Designing a minibinder against an NlpC/P60 domain

A serine flanked by two more serines sits on a surface loop of our target, an NlpC/P60 domain-containing protein from Hydrogenovibrio. Facing it is a helical minibinder of 66 residues. All structures and binding effects here are predicted by computation, not measured in a laboratory.

Target sequence: MLARLPHFGKLSALLALAALQSLWLAGCASTPPKQVGYPIHHTQSYPKLKTNFANTQAVKKKLLREYSQWKQTPYRYGGETKKGIDCSAFVQTTFKQQFGLILPRTTKQQVTAGHYVPMSKLQPGDVVFFNIGLGVFNSGHHNGIYLGNHHFMHASSSEGVTISSLDNDFWRRHYWTARRIGTSLAQKP

Starting binder: MDLTKDERELIAFALSMAFEQAKDAGDRDAMRETLRVYGRVFLGDPKASEAAKNLYRDMLKEYLAS

Here is the predicted structure of the unmutated complex.
């Protein structure tokens, strides 16, 4: 009786199949180098930034404005629109629209942008990265933008564009690294 | 089935990727199977987000139009 197979067993087989497909995720195979400040596309030719990134209140306000425009947008692999957006596209779109900064398209490229930031030094606007793969080949990278007070905004696969907490067990367990991108204006002009 | 938050996040990610790859390849059978599984996991789950359910509906429209 095929219908007597445990539903959990069938779902476990589907999870295994999905996990195997996840191993082919673009740009998700490597641990980022510590302290590598790979330039974003425009570090040497940065346009004048619209916001001083040291002004964390102004940065947070711009981030929340972008969030209000995108909240509840469903996650879509490779998506870039209100019909569906992926994690790195949401980060890319936010930086372009709110700060005039052009980031690379993929999570793999974004994790090498800017400068490493330890978790204790996170500020609004820092990009946070997570490793949510199954662990066999270090796949399944995800990211979002830190808002302060242990919260970040991101395109969650299951929730769409939402705000989550770094104190949540899932996100804390999968936390990987962070990058600060707008530091070229971090101090007094 | 009572999925954990971990399982929902991972399944949603993997199935979204699989659907888009199947669509890009023109593989309607893979699109259909991926969509069927996505629907079983997220449409019947009261814990599933409205965003996940909206994605299902959009993917279904795309499959039917393919």
């Amino acid at each position: 009786m095929l219908a007597r197979l445990p539903h959990f067993g069938k779902l476990s087989a589907l999870l295994a199949l999905a996990a195997l497909q996840s191993l082919w995720l673009a740009g998700c195979a490597s641990t980022p180098p510590k302290q590598v400040g790979y330039p974003i596309h425009h570090t040497q030719s940065y346009p004048k930034l619209k916001t001083n990134f040291a002004n964390t209140q102004a940065v947070k306000k711009k981030l929340l404005r972008e969030y209000s425009q995108w909240k509840q947008t469903p996650y879509r692999y490779g998506g870039e629109t209100k019909k569906g957006i992926d994690c790195s596209a949401f980060v890319q779109t936010t930086f372009k629209q709110q700060f005039g900064l052009i980031l690379p398209r993929t999570t793999k490229q974004q994790v090498t942008a800017g400068h490493y930031v330890p978790m204790s030094k996170l500020q609004p606007g820092d990009v946070v990265f997570f490793n949510i793969g199954l662990g066999v080949f270090n796949s399944g990278h995800h990211n979002g933008i830190y808002l302060g007070n242990h919260h970040f905004m991101h395109a969650s696969s299951s929730e769409g564009v939402t705000i989550s907490s770094l104190d949540n067990d899932f996100w804390r367990r999968h936390y990987w690294t962070a990058r600060r991108i707008g530091t070229s204006l971090a101090q007094k002009p | 089935m009572d999925l954990t938050k971990d399982e929902r996040e991972l399944i949603a990610f993997a199935l979204s990727m699989a659907f888009e790859q199947a669509k890009d390849a023109g593989d309607r059978d893979a699109m259909r199977e991926t969509l069927r599984v996505y629907g079983r996991v997220f449409l019947g789950d009261p814990k599933a987000s409205e965003a996940a359910k909206n994605l299902y509906r959009d993917m279904l429209k795309e499959y039917l139009a393919s």

Each variant mutates the reference, meaning the best binder so far, initially the starting design.

1. Problem: Binder A12, in helix 1, rests against target S157 and S158, and L55, in helix 3, against target R76. Is predicted binding worse or better with A12E and L55F? Solution: Much worse. No reliable pose emerges. Glutamate may crowd the serine loop, but the two mutations cannot be judged separately.

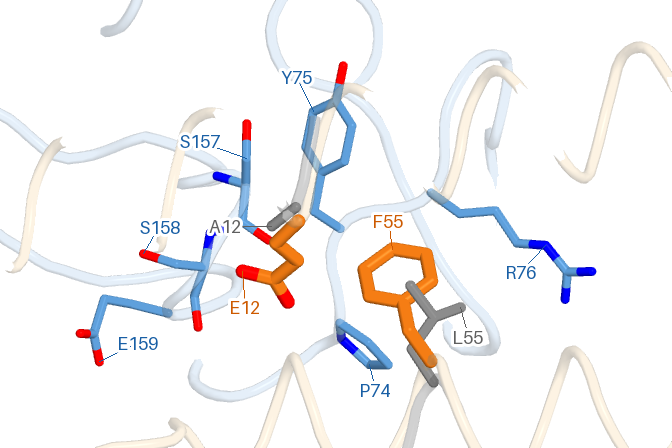
A12E and L55F overlaid on the reference pose near target R76, S157 and S158, with old side chains gray, new ones orange and target residues blue. Only one of the repeated predictions is pictured each time, with dashes for its possible hydrogen bonds; the description keeps to bonds found in a majority of the models.

2. Problem: Binder A12 lies against target S157 and S158, while R40, in helix 2, grazes target H7. In which direction does modelled binding move with A12S and R40E? Solution: Downward. The binder shifts, S12 hydrogen-bonds to the backbone of target S157, binder F13 also meets that serine, and E40 finds no lasting partner. These contacts do not explain the decline.

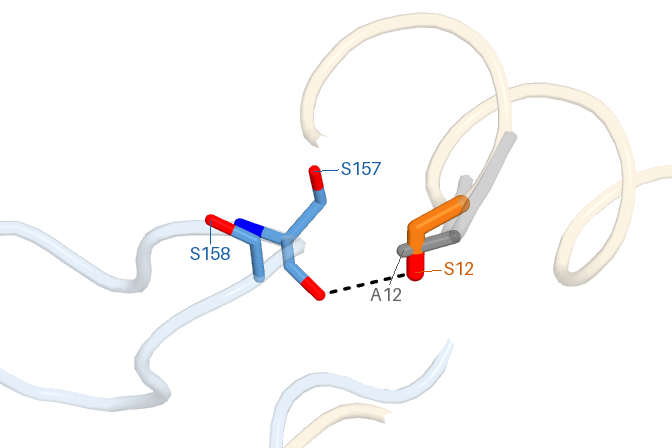
A12S beside target S157 and S158.

3. Problem: Binder L10, in helix 1, touches target I132, and L55 touches target R76. Do L10I and L55R raise, lower or preserve predicted binding? Solution: They raise it, and this variant becomes the reference. In a shifted pose, I10 meets target L134 and F170, while R55 stays against target R76 despite their like charges. Isoleucine may fit the hydrophobic patch better, though either mutation could be responsible.

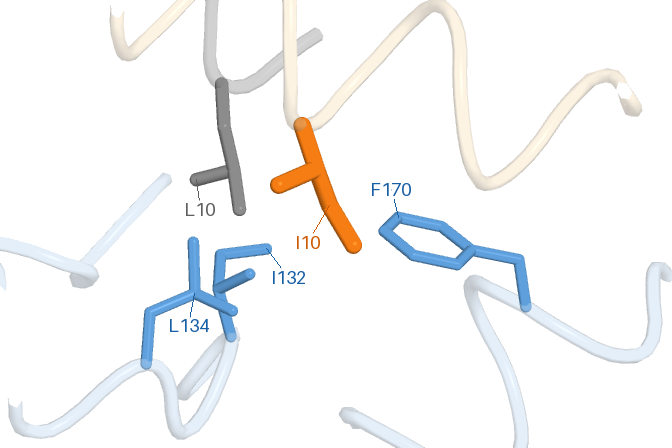
L10I among target I132, L134 and F170.

4. Problem: In helix 3, binder N54 and D58 only brush target P74 and K83, respectively. Is computed binding gained or reduced with N54V and D58N? Solution: Gained, and both join the reference. V54 packs against target P74, N58 hydrogen-bonds to the backbone of target K83, and binder E9 adds hydrogen bonding to target S157. Valine plausibly suits the nonpolar proline ring, and asparagine can donate a hydrogen bond where aspartate cannot.

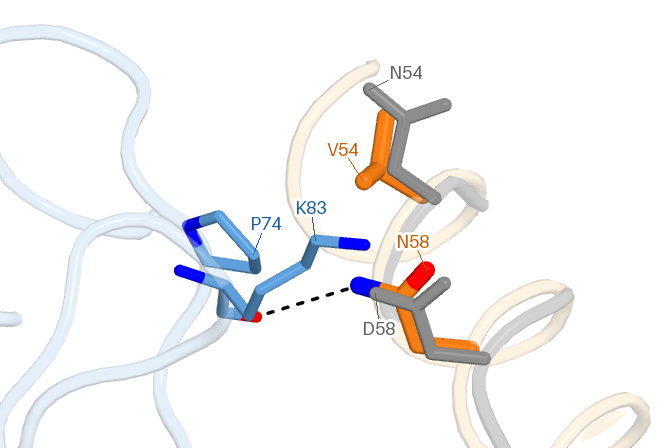
N54V and D58N with target P74 and K83.

5. Problem: Binder E9, in helix 1, hydrogen-bonds to target S156, S157 and S158 and lies against F170 and W171. Binder A51, in helix 3, skims target Q72, P74, E159 and G160. Is binding expected to be worse or better with E9Q and A51F? Solution: Far worse. The binder cannot be placed with confidence. Lost charge, added bulk or both may be the cause.

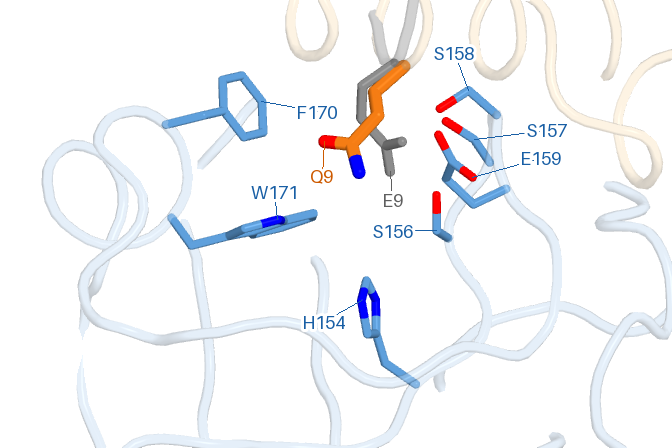
E9Q overlaid on the reference pose near target S156, S157, S158 and W171.

6. Problem: Binder E9 reaches both side chains and backbone in the target's serine loop. Which way does predicted binding go with E9D alone? Solution: Sharply downward. The pose changes, and D9 bonds to target S157 and S158 but loses S156, F170 and W171. The charge is the same, so aspartate is probably too short.

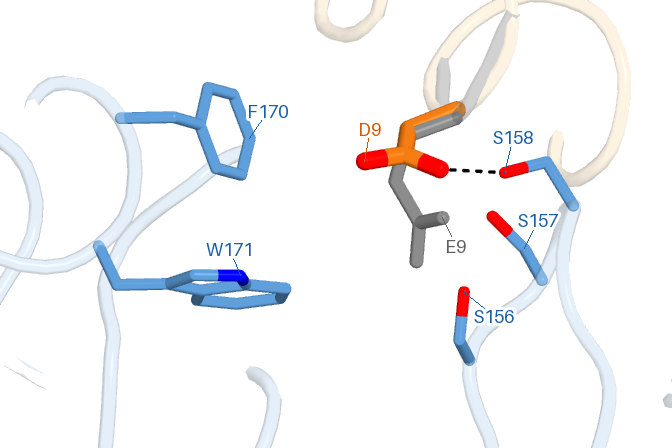
E9D near target S156, S157, S158 and F170, with the old binder overlaid on the new pose.

7. Problem: Binder E9 engages the target serines, while R55 now hydrogen-bonds to the backbone of target Y75 and leans on R76. Do E9Q and R55V raise, lower or preserve modelled binding? Solution: They lower it greatly. The binder moves, and Q9 still bonds to the serines, while V55 trades its former partners for target P74. A neutral amide may hold the loop less firmly than a carboxylate, though the loss of R55 may also matter.

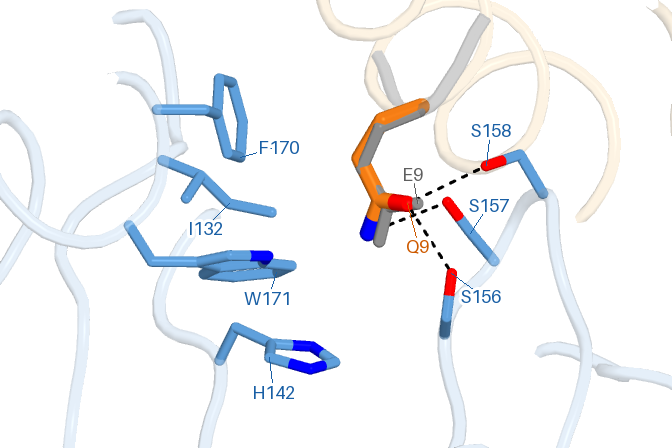
E9Q with target S156, S157, S158, F170 and W171.

8. Problem: Binder R8, in helix 1, grazes target S158, and R55 contacts target Y75 and R76. Is predicted binding gained or reduced with R8T and R55W? Solution: Reduced. T8 remains marginal. In an altered pose, W55 keeps the bond to target Y75 but leaves R76, which binder M59 now touches. The rigid ring may fit less well than flexible arginine, although its effect is not isolated.

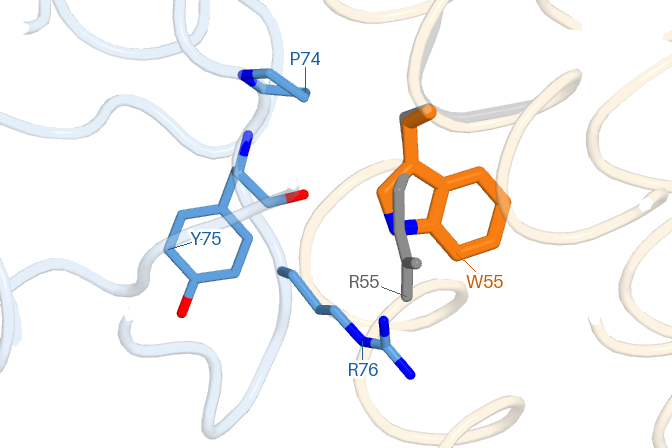
R55W near target P74, Y75 and R76, with the old binder overlaid on the new pose.

9. Problem: Binder R55 and N58 bond to the target backbone at Y75 and K83, respectively. Is computed binding worse or better with R55Q and N58Q? Solution: Worse. The pose shifts, Q55 retains its bond but no longer rests on target R76, and Q58 merely brushes target R76 and K83. The longer amide at 58 may be out of register, and the lost packing at 55 may contribute.

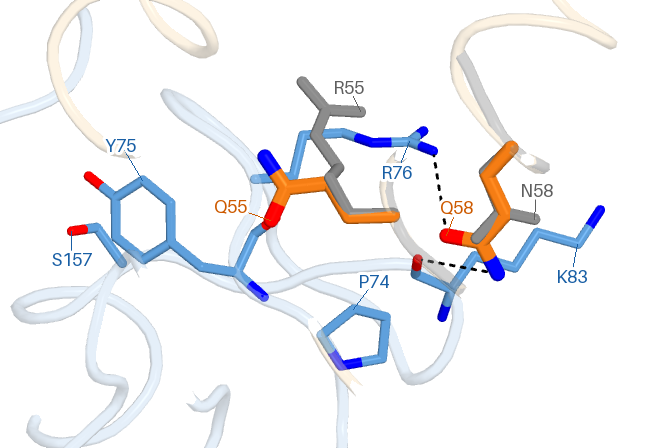
R55Q and N58Q near target Y75, R76 and K83, with the old binder overlaid on the new pose.

10. Problem: Binder E9 sits at the target's serine loop, and E62, in helix 3, now scarcely reaches target R76. In which direction does predicted binding move with E9R and E62L? Solution: Steeply downward. R9 touches target F170 and W171, but bonds only through its own backbone, to S157. L62 stays peripheral. The likely cause is that arginine cannot accept the hydrogen bonds the loop offers.

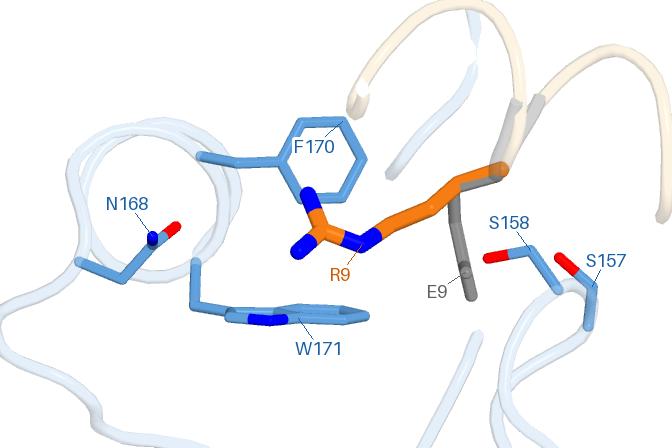
E9R near target S157, F170 and W171, with the old binder overlaid on the new pose.

11. Problem: Binder E9 bonds to the target serines, and S49, in a binder loop, bonds to the backbone of target S158 and touches E159. Are E9S and S49Y expected to raise, lower or preserve binding? Solution: They lower it severely, leaving no dependable pose. Serine is probably too short to replace glutamate, and tyrosine may crowd the same target loop.

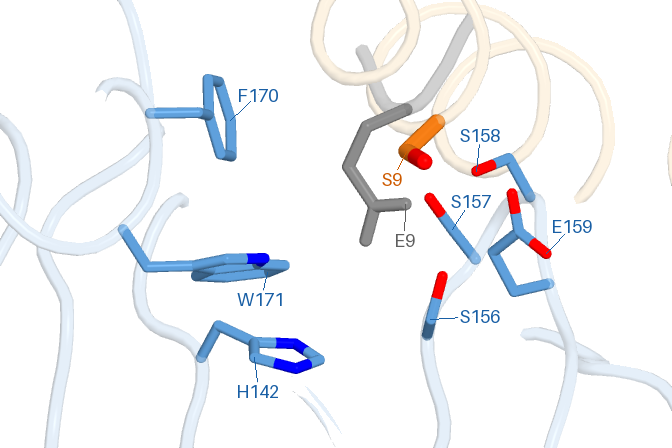
E9S overlaid on the reference pose near target S156, S157, S158 and E159.

12. Problem: Binder D6, in helix 1, lies against target F170 and forms a salt bridge with R173. Is modelled binding gained or reduced with D6G? Solution: Gained, and G6 enters the reference. The salt bridge disappears, the binder shifts, and glycine only grazes target F170. Removing the side chain may let the helix settle better, though the contacts alone do not show why.

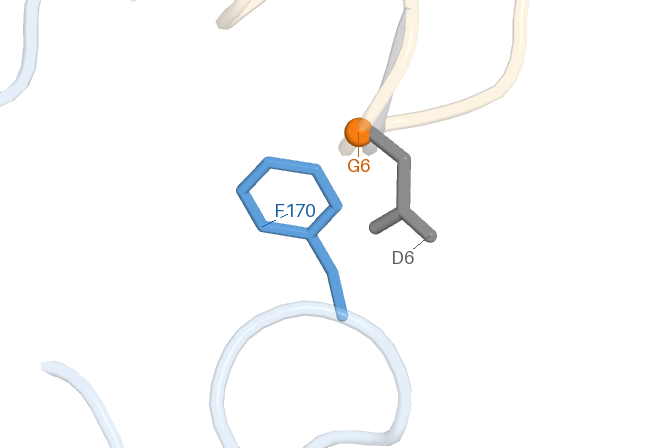
D6G beside target F170, with the old binder overlaid on the new pose.

13. Problem: Binder V54 rests on target P74. Is predicted binding worse or better with V54Q? Solution: Neither; it is about the same, and the reference keeps valine. Q54 also lies against the proline, suggesting that its methylene groups supply a comparable surface.

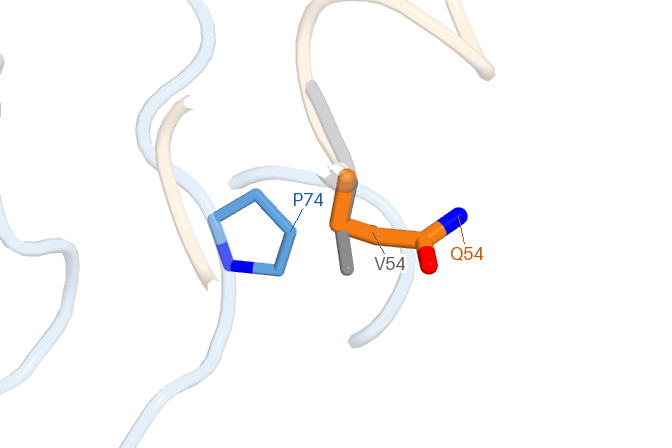
V54Q beside target P74.

14. Problem: Binder E9 bonds to the target serines, and N58 to the backbone of target K83. Which way does computed binding go with E9Y and N58Y? Solution: Far downward. Y9 adds packing against target I132 and H142 and bonds to the latter, but its side chain makes no bonds to the serines. Y58 leaves target K83 for R76, which loses its salt bridge with binder E20. Extra packing apparently cannot replace these polar contacts.

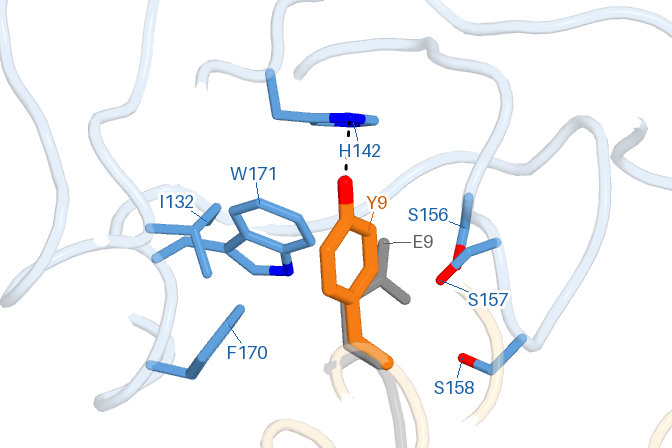
E9Y among target I132, H142, S156, S157 and W171.

15. Problem: Binder G6 makes only glancing contact with target F170. Does G6I raise, lower or preserve predicted binding? Solution: It lowers it. I6 packs against target F170, but the pose shifts and binder I10 loses that ring. Since glycine also outperforms aspartate, a side chain here probably hinders seating of the helix.

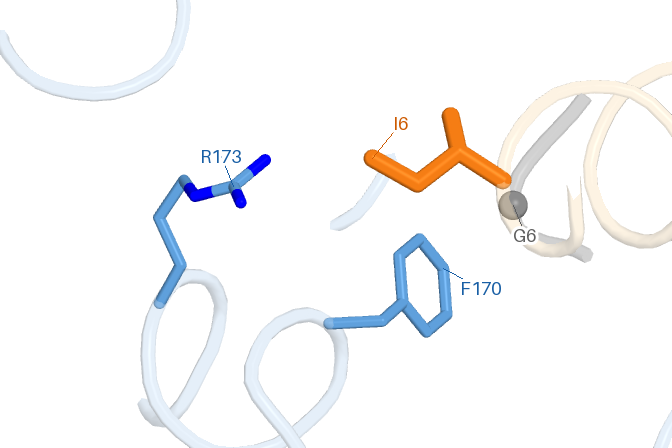
G6I near target F170 and R173, with the old binder overlaid on the new pose.

The best design is variant 12, which carries D6G, L10I, N54V, L55R and D58N and is predicted to bind far better than the start.

Final binder: MDLTKGEREIIAFALSMAFEQAKDAGDRDAMRETLRVYGRVFLGDPKASEAAKVRYRNMLKEYLAS

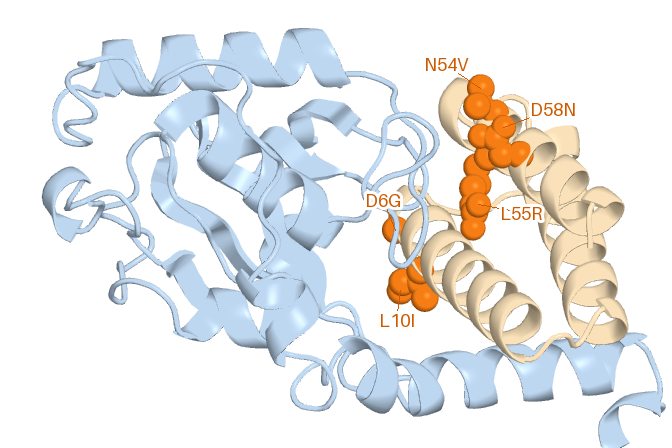
The final complex, with the target pale blue, the binder pale orange and side chains that differ from the start as orange spheres.

What, then, does this target want? Above all, the predictions favor glutamate at binder position 9, with the reach and charge to engage target S156, S157 and S158 beside F170 and W171. Every variant replacing it fares far worse, although only E9D is tested alone. Nearby, they favor glycine at 6, isoleucine at 10 and a small alanine at 12. Binder F13, S16, M17 and E20 cover target Y75 through Y77, but their preferences are untested.

In helix 3, the favored combination has valine or glutamine at 54 against target P74, with arginine at 55 and asparagine at 58 bonding to the target backbone. The predictions discourage bulk at 6 and, less certainly because the mutations come in pairs, larger residues at 12, 49, 51 and 58 or aromatic rings at 55.